# A nanobody against a PRC-barrel domain-containing protein

The target is a PRC-barrel domain-containing protein from a Chloroflexota bacterium.

Target sequence: MVGDRMFEDETSVAWRAMPRHAPVVGADGAEIGTAETLLADDDEDIFHGIVLKRKPGGEKVEIPARRITRITTRRVVTDLGPSDAQALPAYKEK

Starting nanobody, numbered sequentially rather than by an antibody scheme: QVQLQESGGGLVQAGGSLRVSCAASGRTSSIQIMAWFRQAPGKEREFLAAMTSERYADYGDSVRGRFTISRDYAKNSVDLQLDGLRPEDTAVYYCAAARPINIELTPEDFDYWGQGTQVTVSS

Here is the predicted structure of the unmutated complex.
Amino acid sequence: MVGDRMFEDETSVAWRAMPRHAPVVGADGAEIGTAETLLADDDEDIFHGIVLKRKPGGEKVEIPARRITRITTRRVVTDLGPSDAQALPAYKEK
Amino acid sequence: QVQLQESGGGLVQAGGSLRVSCAASGRTSSIQIMAWFRQAPGKEREFLAAMTSERYADYGDSVRGRFTISRDYAKNSVDLQLDGLRPEDTAVYYCAAARPINIELTPEDFDYWGQGTQVTVSS
């Protein structure tokens, strides 16, 4: 079913107001980790995505903006299924 | 810096189908959401459908189950398939795009608009 939205009672925020270490949830509502870093070009007002710190394990991976459905005052919501979440590209620091 | 152009409107009999298309050009990498609205004479613009992420779409209640939105990220386009058309669906259909992903899907939250394409449904 296309268009199924979770957490509709939460207040949406723009990507610049993403909460620090916000829980990140997949398509089924399960937490897949925390949002550690915005991937954005602030000068051009372009949101590229986020860095996810996986739960468990702590590995850092990238979630592209097109997979992010919504950001609220409480969390980041994605359309990632379990297999998608496991296939995310690694994020290399520095 | 983004330009949107609709196509595919026209005259169709009630019960028929039509596909409207919207092509985006310019600085399209900044577009987060593409959506369709419509406006009938004397009415406010009405939300129809939006792709809120790659796999999720949202629909207005009046068109849910009859209209289907799809987006092609490679072509920077969004289509709306209009099935089961009724005379009350007669309107100008507008493509819209927004940079922020956090919007309420109201006209005021969209940064870019097309010129619109007329859809007329005869009885």

All structures and binding effects described here are computed, not measured.

## CDR3 and its neighbours on the target

Round 1 swaps S29G and I101L, and predicted binding weakens relative to the starting design. Before the swaps, S29 in CDR1 grazes target I46, while I101 in CDR3 packs against target F47, I68 and I71. The variant has no reliable pose, so the loss cannot be traced to either swap.

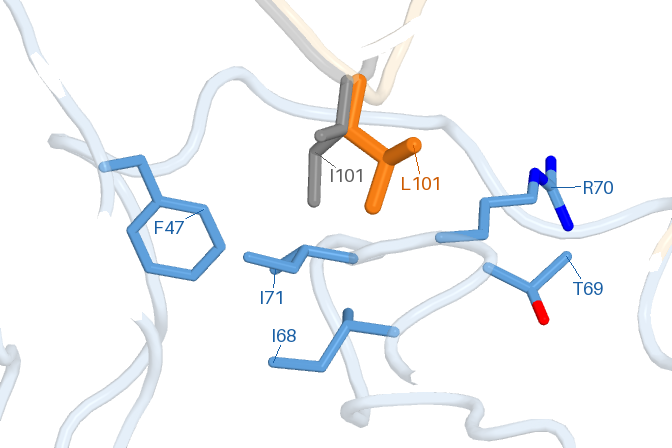
I101L laid onto the earlier pose near target F47, I68 and I71, with the old side chain gray, the new one orange and target residues blue. The close-ups each come from a single predicted structure, whose polar contacts are dashed; the description keeps to bonds found in a majority of the models.

Given R99N and I101L, the round 2 variant is expected to surpass the starting design, and it becomes the current lead. In CDR3, R99 forms a salt bridge with target D45, whereas the shorter, neutral N99 hydrogen-bonds to that residue's backbone and to target W15. L101 keeps target F47 and I71 but lets go of I68, and binder N102 loses a hydrogen bond to the backbone of target V13. An amide may suit this spot better than a long cation, though the swaps are not tested apart.

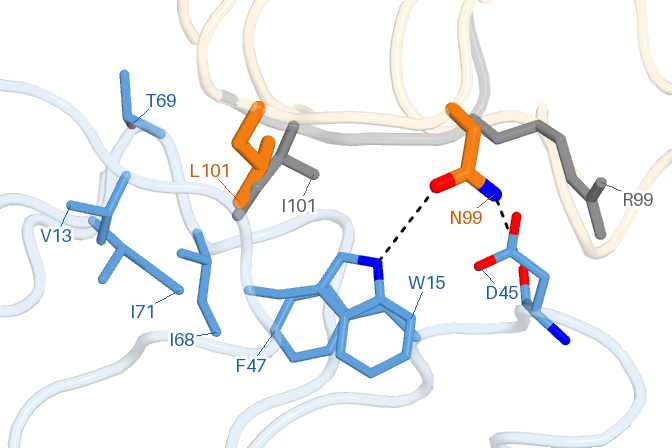
R99N and I101L with target W15, D45, F47 and I71.

In round 3, grafting T52S and N102Q onto the current lead greatly loosens its predicted grip. T52 in CDR2 only brushes target I68 and T69, while N102 rests on the target's S12–A14 loop. One swap removes a methyl group and the other lengthens an amide side chain, but without a dependable pose neither can be singled out.

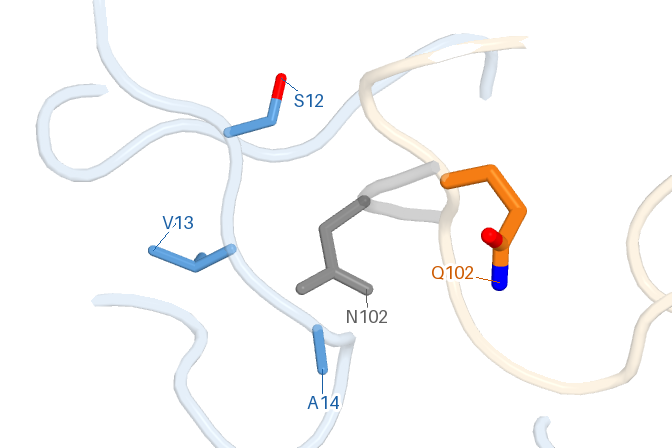
N102Q laid onto the earlier pose beside target S12, V13 and A14.

## CDR2 at target T69 and D79

Round 4 brings S30R, T52I and S53I, and the modelled hold on the target is far looser. S30 in CDR1 and T52 make only glancing contacts in the current lead, but S53 in CDR2 hydrogen-bonds to target T69 and D79. Isoleucine has no hydroxyl to do that job. This is a plausible cost, although the variant finds no clear pose to confirm it.

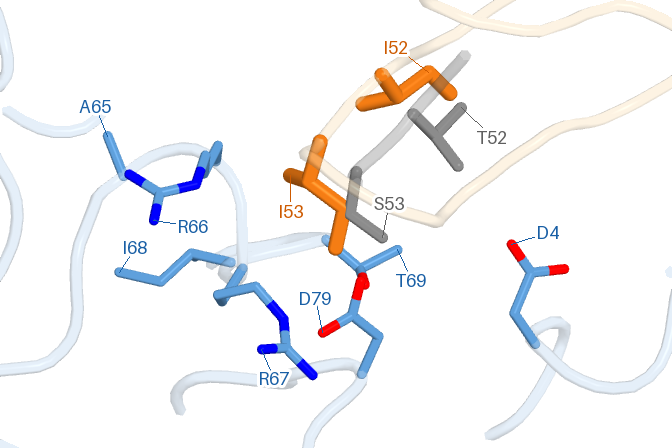
T52I and S53I laid onto the earlier pose near target I68, T69 and D79.

With S53I and R55E in round 5, predicted binding comes out much weaker than for the current lead, and the pose is unresolved. The S53 hydroxyl is gone again. R55 in CDR2 lies close to the like-charged target R67, but it packs on that residue and D79 and forms a salt bridge with target D84. Glutamate would relieve the repulsion from R67 at the price of putting an acid near two aspartates.

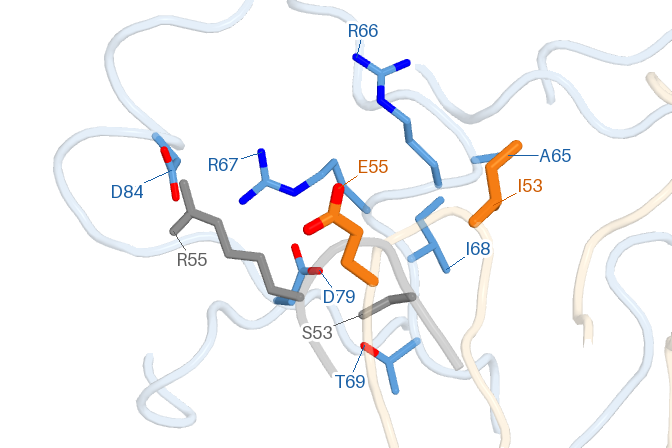
S53I and R55E laid onto the earlier pose near target R67, T69, D79 and D84.

## CDR1 along target E44–F47, and CDR2 nearby

With S29I alone, the round 6 variant likely ranks far below the current lead as a binder. S29 packs on target I46 in the lead, so a hydrophobic replacement looks reasonable, yet the variant has no credible pose. The position may lack room for a branched side chain, or the loop may need a small residue to keep its shape.

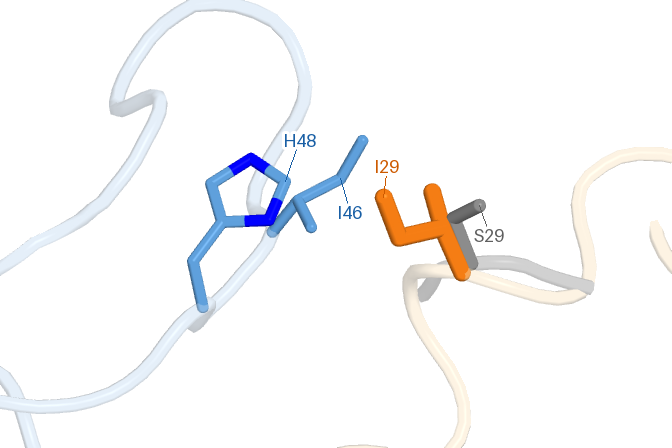
S29I laid onto the earlier pose beside target I46 and H48.

Round 7 combines S29G, S30V and L101Y. Predicted binding improves, and all three swaps enter the current lead. G29 only grazes target I46, and V30, much like the serine before it, lightly touches target E44–I46. The larger change is in CDR3, where Y101 leaves target F47 and I71 to pack on A14 and hydrogen-bond to R16, something leucine's side chain cannot do. Binder N102 comes off the target's S12–A14 loop, while binder I103 picks up target S12 and R70. No one swap can take the credit.

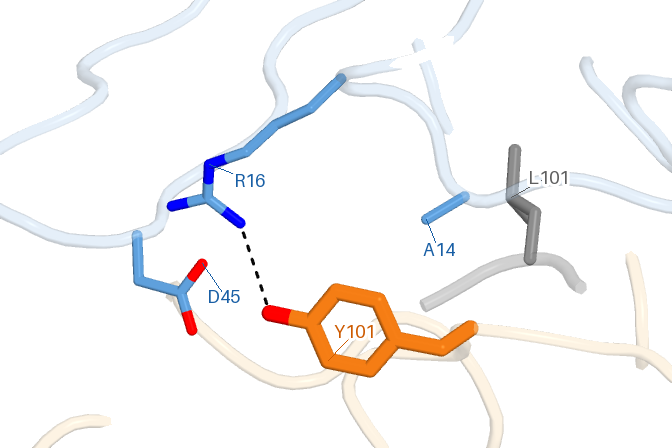
L101Y near target A14, R16 and D45, with the old binder laid onto the new pose.

Given V30R and S53L, the round 8 variant is expected to fall far short of the current lead. Arginine might seem a match for target E44 and D45, which V30 brushes, but no trustworthy pose emerges. Leucine removes the hydrogen bonds from S53 to target T69 and D79 and adds bulk where the serine packs on R67 and T69, which could outweigh any benefit from the new charge.

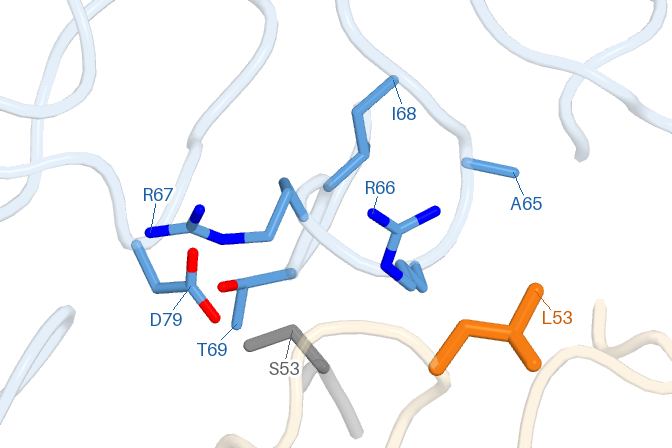
S53L laid onto the earlier pose near target R67, T69 and D79.

In round 9, grafting T52R onto the current lead improves its predicted grip, and the swap is kept. Threonine and arginine both make only faint contact with target I68 and T69, and no new salt bridge appears. The gain belongs to this one swap, but the contacts do not explain it.

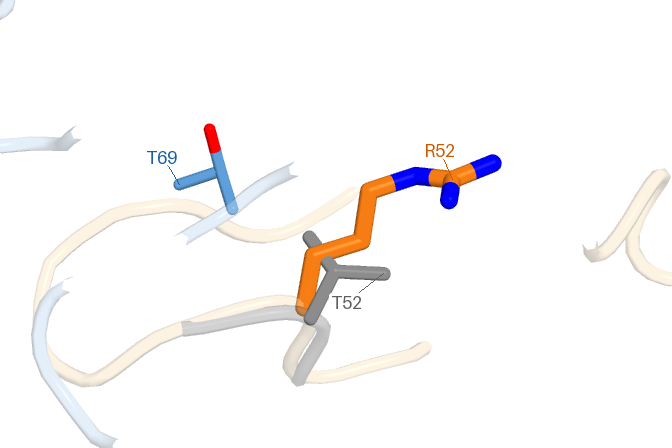
T52R beside target T69.

Round 10 introduces G29S, Q32I and A57V, and the computed hold is far looser. In the current lead, G29 skims target I46, Q32 in CDR1 packs on target F47, and A57 in CDR2 has no stable contact. Isoleucine could in principle pack on an aromatic ring, but it is branched and lacks glutamine's polar tip. With no settled pose, the cause stays open.

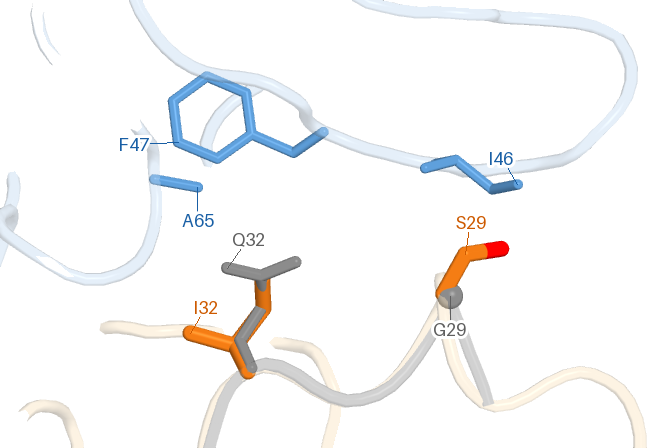
G29S and Q32I laid onto the earlier pose near target I46, F47 and A65.

## CDR3 around target W15 and I71

With Y56K and Y101I in round 11, predicted binding comes out weaker than for the current lead. Y56 in CDR2 packs on target D4 and T69, and lysine keeps only T69 despite its opposite charge to D4. Y101 in this lead packs on target F47, I68, R70 and I71 and hydrogen-bonds to the backbone of A65. Isoleucine gives up that bond and R70, on which binder N102 now packs. Both positions lose an aromatic ring and some contact, so either could contribute.

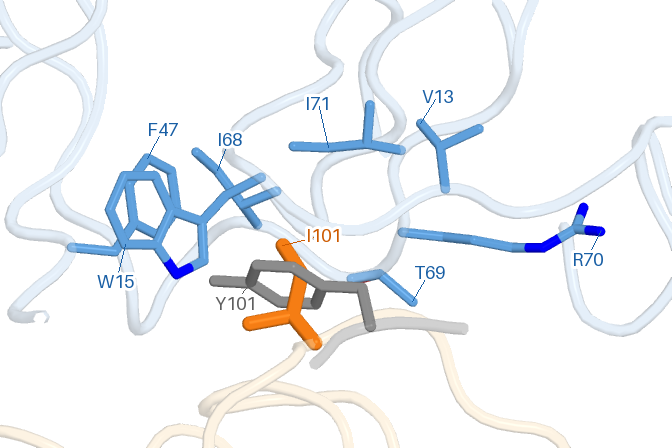
Y101I among target F47, I68, R70 and I71.

With V30K and N102M, the round 12 variant likely ranks below the current lead as a binder. K30 touches target E44–I46 as lightly as valine does and forms no salt bridge. N102 packs on target S12 and V13 in the lead, whereas M102 merely grazes S12. Binder R27 in CDR1 also loses its hydrogen bond to the backbone of target E44. Thinner contact in both loops may account for the drop.

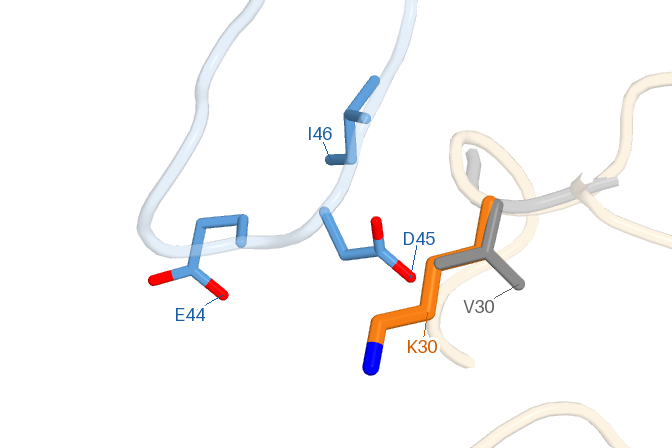
V30K beside target E44, D45 and I46.

Round 13 pairs S53Y with N99M, and predicted binding weakens sharply, leaving no convincing pose. Tyrosine has a hydroxyl, but holds it much farther out than S53, which hydrogen-bonds to target D79. Methionine cannot reproduce the hydrogen bonds from N99 to target W15 and the D45 backbone. Two compact polar contacts are disturbed at once.

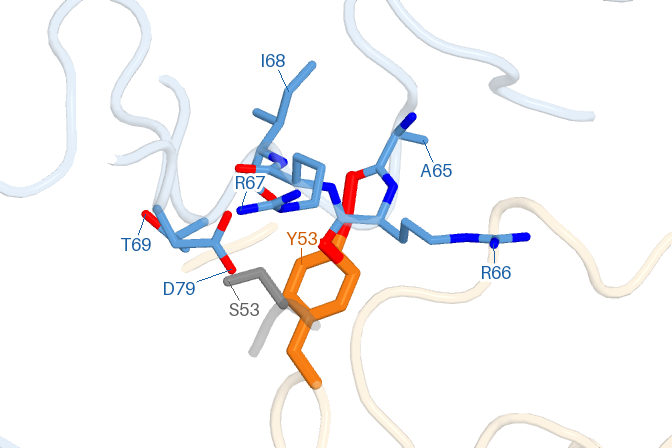
S53Y near target R67, T69 and D79.

Given Q32N, A57F and Y101F, the round 14 variant is expected to bind far less well than the current lead. The swaps shorten the side chain resting on target F47, put a large ring at a position with no lasting contact, and remove the tyrosine hydroxyl that can bond to the backbone of target A65. The pose is too uncertain to show which matters.

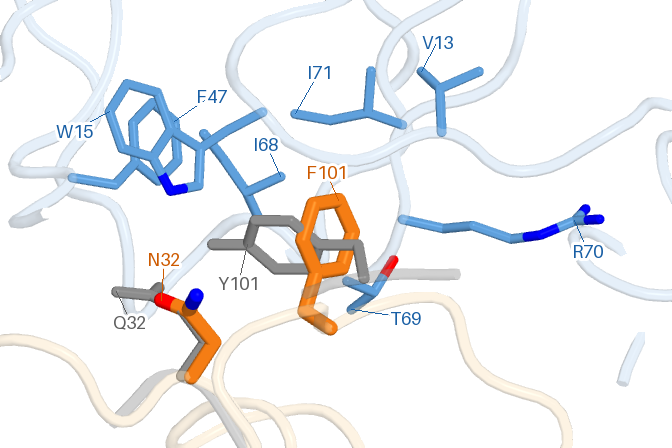
Q32N and Y101F laid onto the earlier pose near target F47, I68, R70 and I71.

In round 15, grafting Q32N and Y101I onto the current lead loosens its predicted grip. N32 hydrogen-bonds to the backbone of target F47 in place of packing on it, and I101 keeps target F47, I68 and I71 but not R70 or A65. Binder V30 and N99 gain packing on target I46, and binder E54 gains a salt bridge with target R67. However, binder R27 and N99 lose their hydrogen bonds to the backbones of target E44 and D45. More contacts elsewhere do not seem to make up for the losses.

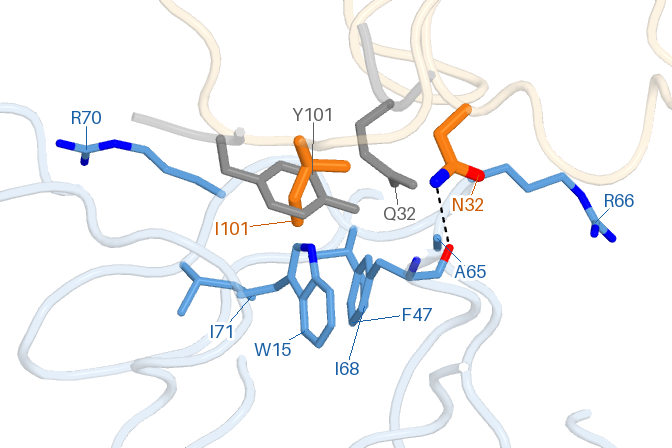
Q32N and Y101I near target F47, A65, I68 and I71.

Round 16 makes the swaps N99G and Y101I. The modelled hold is tighter, and this variant becomes the current lead. G99 gives up both of the asparagine's hydrogen bonds and has no steady contact. I101 shifts from the tyrosine's site to target A14, I68 and T69, and binder N102 also reaches A14. Glycine may let CDR3 settle differently. Since Y101I also appears in two losing variants, its effect seems to depend on the accompanying swaps.

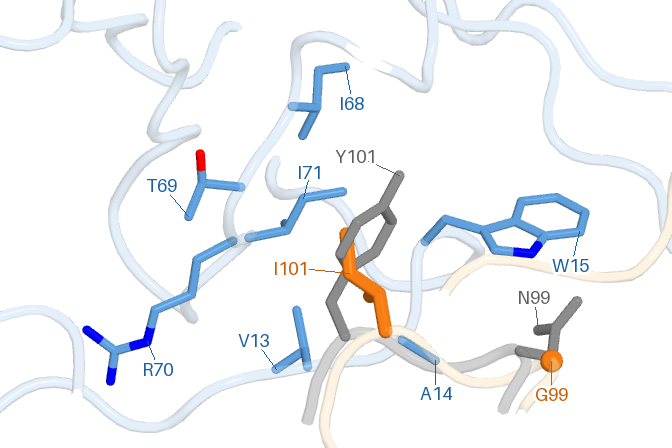
N99G and Y101I near target A14, W15, I68 and T69.

## CDR2 from target D4 to D84

With D58L in round 17, predicted binding comes out about equal to that of the current lead, which stays in place. D58 forms a salt bridge with target R5 in the starting design, but has no persistent partner in this lead. L58 just brushes target D4, and binder I101 loses target A14. The charge at binder position 58 appears dispensable here.

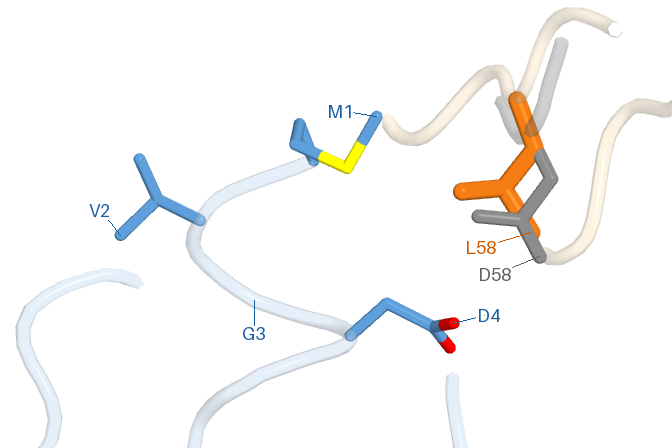
D58L near target M1, V2, G3 and D4.

With D58P and G99N, the round 18 variant likely ranks above the current lead as a binder, and it takes over. Neither aspartate nor proline at 58 holds a target contact, so any effect of the proline is probably indirect, perhaps through a stiffer backbone. N99 restores the hydrogen bonds to target W15 and the D45 backbone. Binder Q32 gains one to the backbone of target F47, and I101 trades target A14 for W15 and I71, while binder R52 stops packing on target T69. The restored bonds are a plausible source of the gain, though the swaps are not separated.

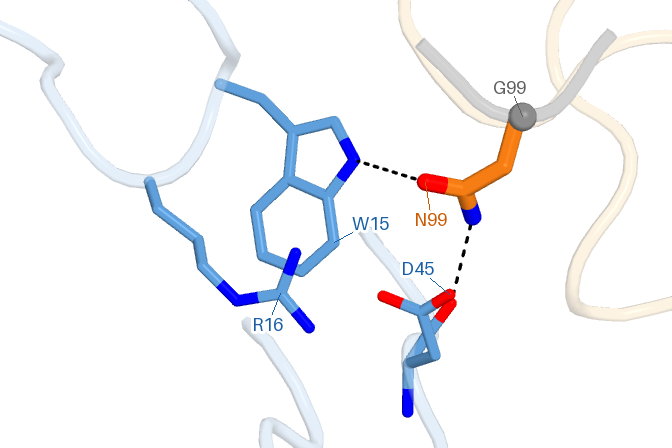
G99N beside target W15, R16 and D45.

Round 19 tries E54S and R55W, and predicted binding weakens greatly, with no reliable pose. E54 in CDR2 packs on target R66 and R67 and forms a salt bridge with R66, while R55 forms one with target D84. Both also make hydrogen bonds involving the backbone. Serine and tryptophan can form neither salt bridge, which suggests that at least one of these charged side chains helps to hold CDR2 in place.

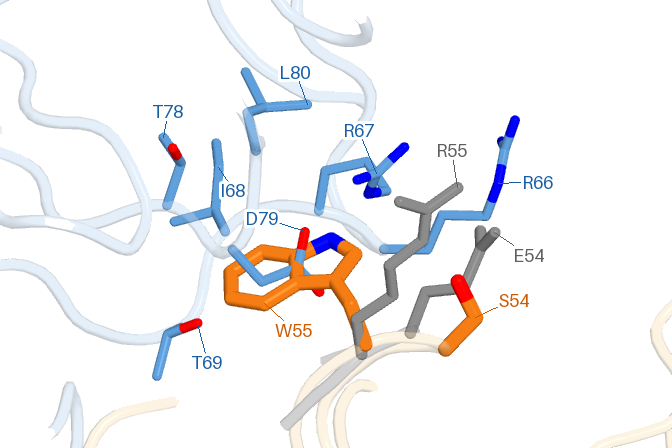
E54S and R55W laid onto the earlier pose near target R66, R67 and D79.

## What the target wants from a binder

The best design is the round 18 variant, which has a confidently modelled interface and is predicted to bind far better than the start. It carries S29G, S30V, T52R, D58P and R99N, with position 101 back at isoleucine.

Final sequence: QVQLQESGGGLVQAGGSLRVSCAASGRTGVIQIMAWFRQAPGKEREFLAAMRSERYAPYGDSVRGRFTISRDYAKNSVDLQLDGLRPEDTAVYYCAAANPINIELTPEDFDYWGQGTQVTVSS

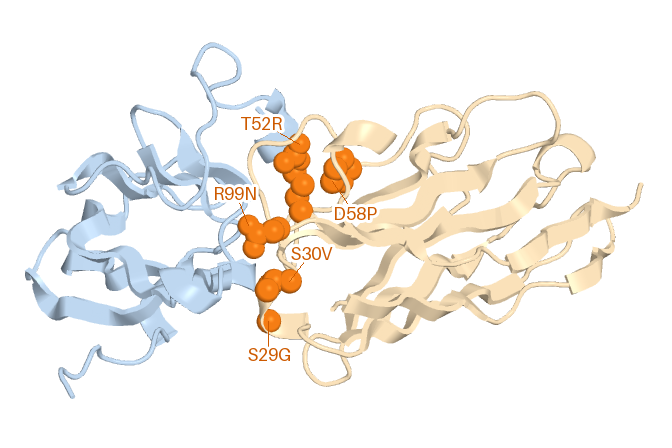
The whole final complex, with the target pale blue, the binder pale orange and side chains that differ from the start as orange spheres.

In CDR2, the predictions favor a small hydroxyl at 53 for target T69 and D79, an acid at 54 for target R66, a base at 55 for target D84, and an aromatic ring at 56 against target D4 and T69. Framework Y73 adds packing on target R66. Arginine is preferred to threonine at 52, for no evident reason, and 58 needs no charge.

In CDR3, they favor asparagine at 99 for target W15 and the D45 backbone, although glycine also features in one lead. Position 101 needs a side chain that packs on the hydrophobic surface around target W15 and I71. Isoleucine does so in the best design, while leucine and tyrosine serve in other contexts. The compact N102 suits the target's S12–A14 loop.

In CDR1, they favor R27 paired with target E44, a small residue at 29, V30 against target D45, and Q32 both packing on target F47 and bonding to its backbone.

The clearest swap to avoid is isoleucine at binder position 29. Every variant with a bulky residue at 53, a positive charge at 30, or a replacement at 32, 54, 55, 56 or 102 is also predicted to bind worse, but those swaps always come with others, so each is a caution rather than an isolated effect.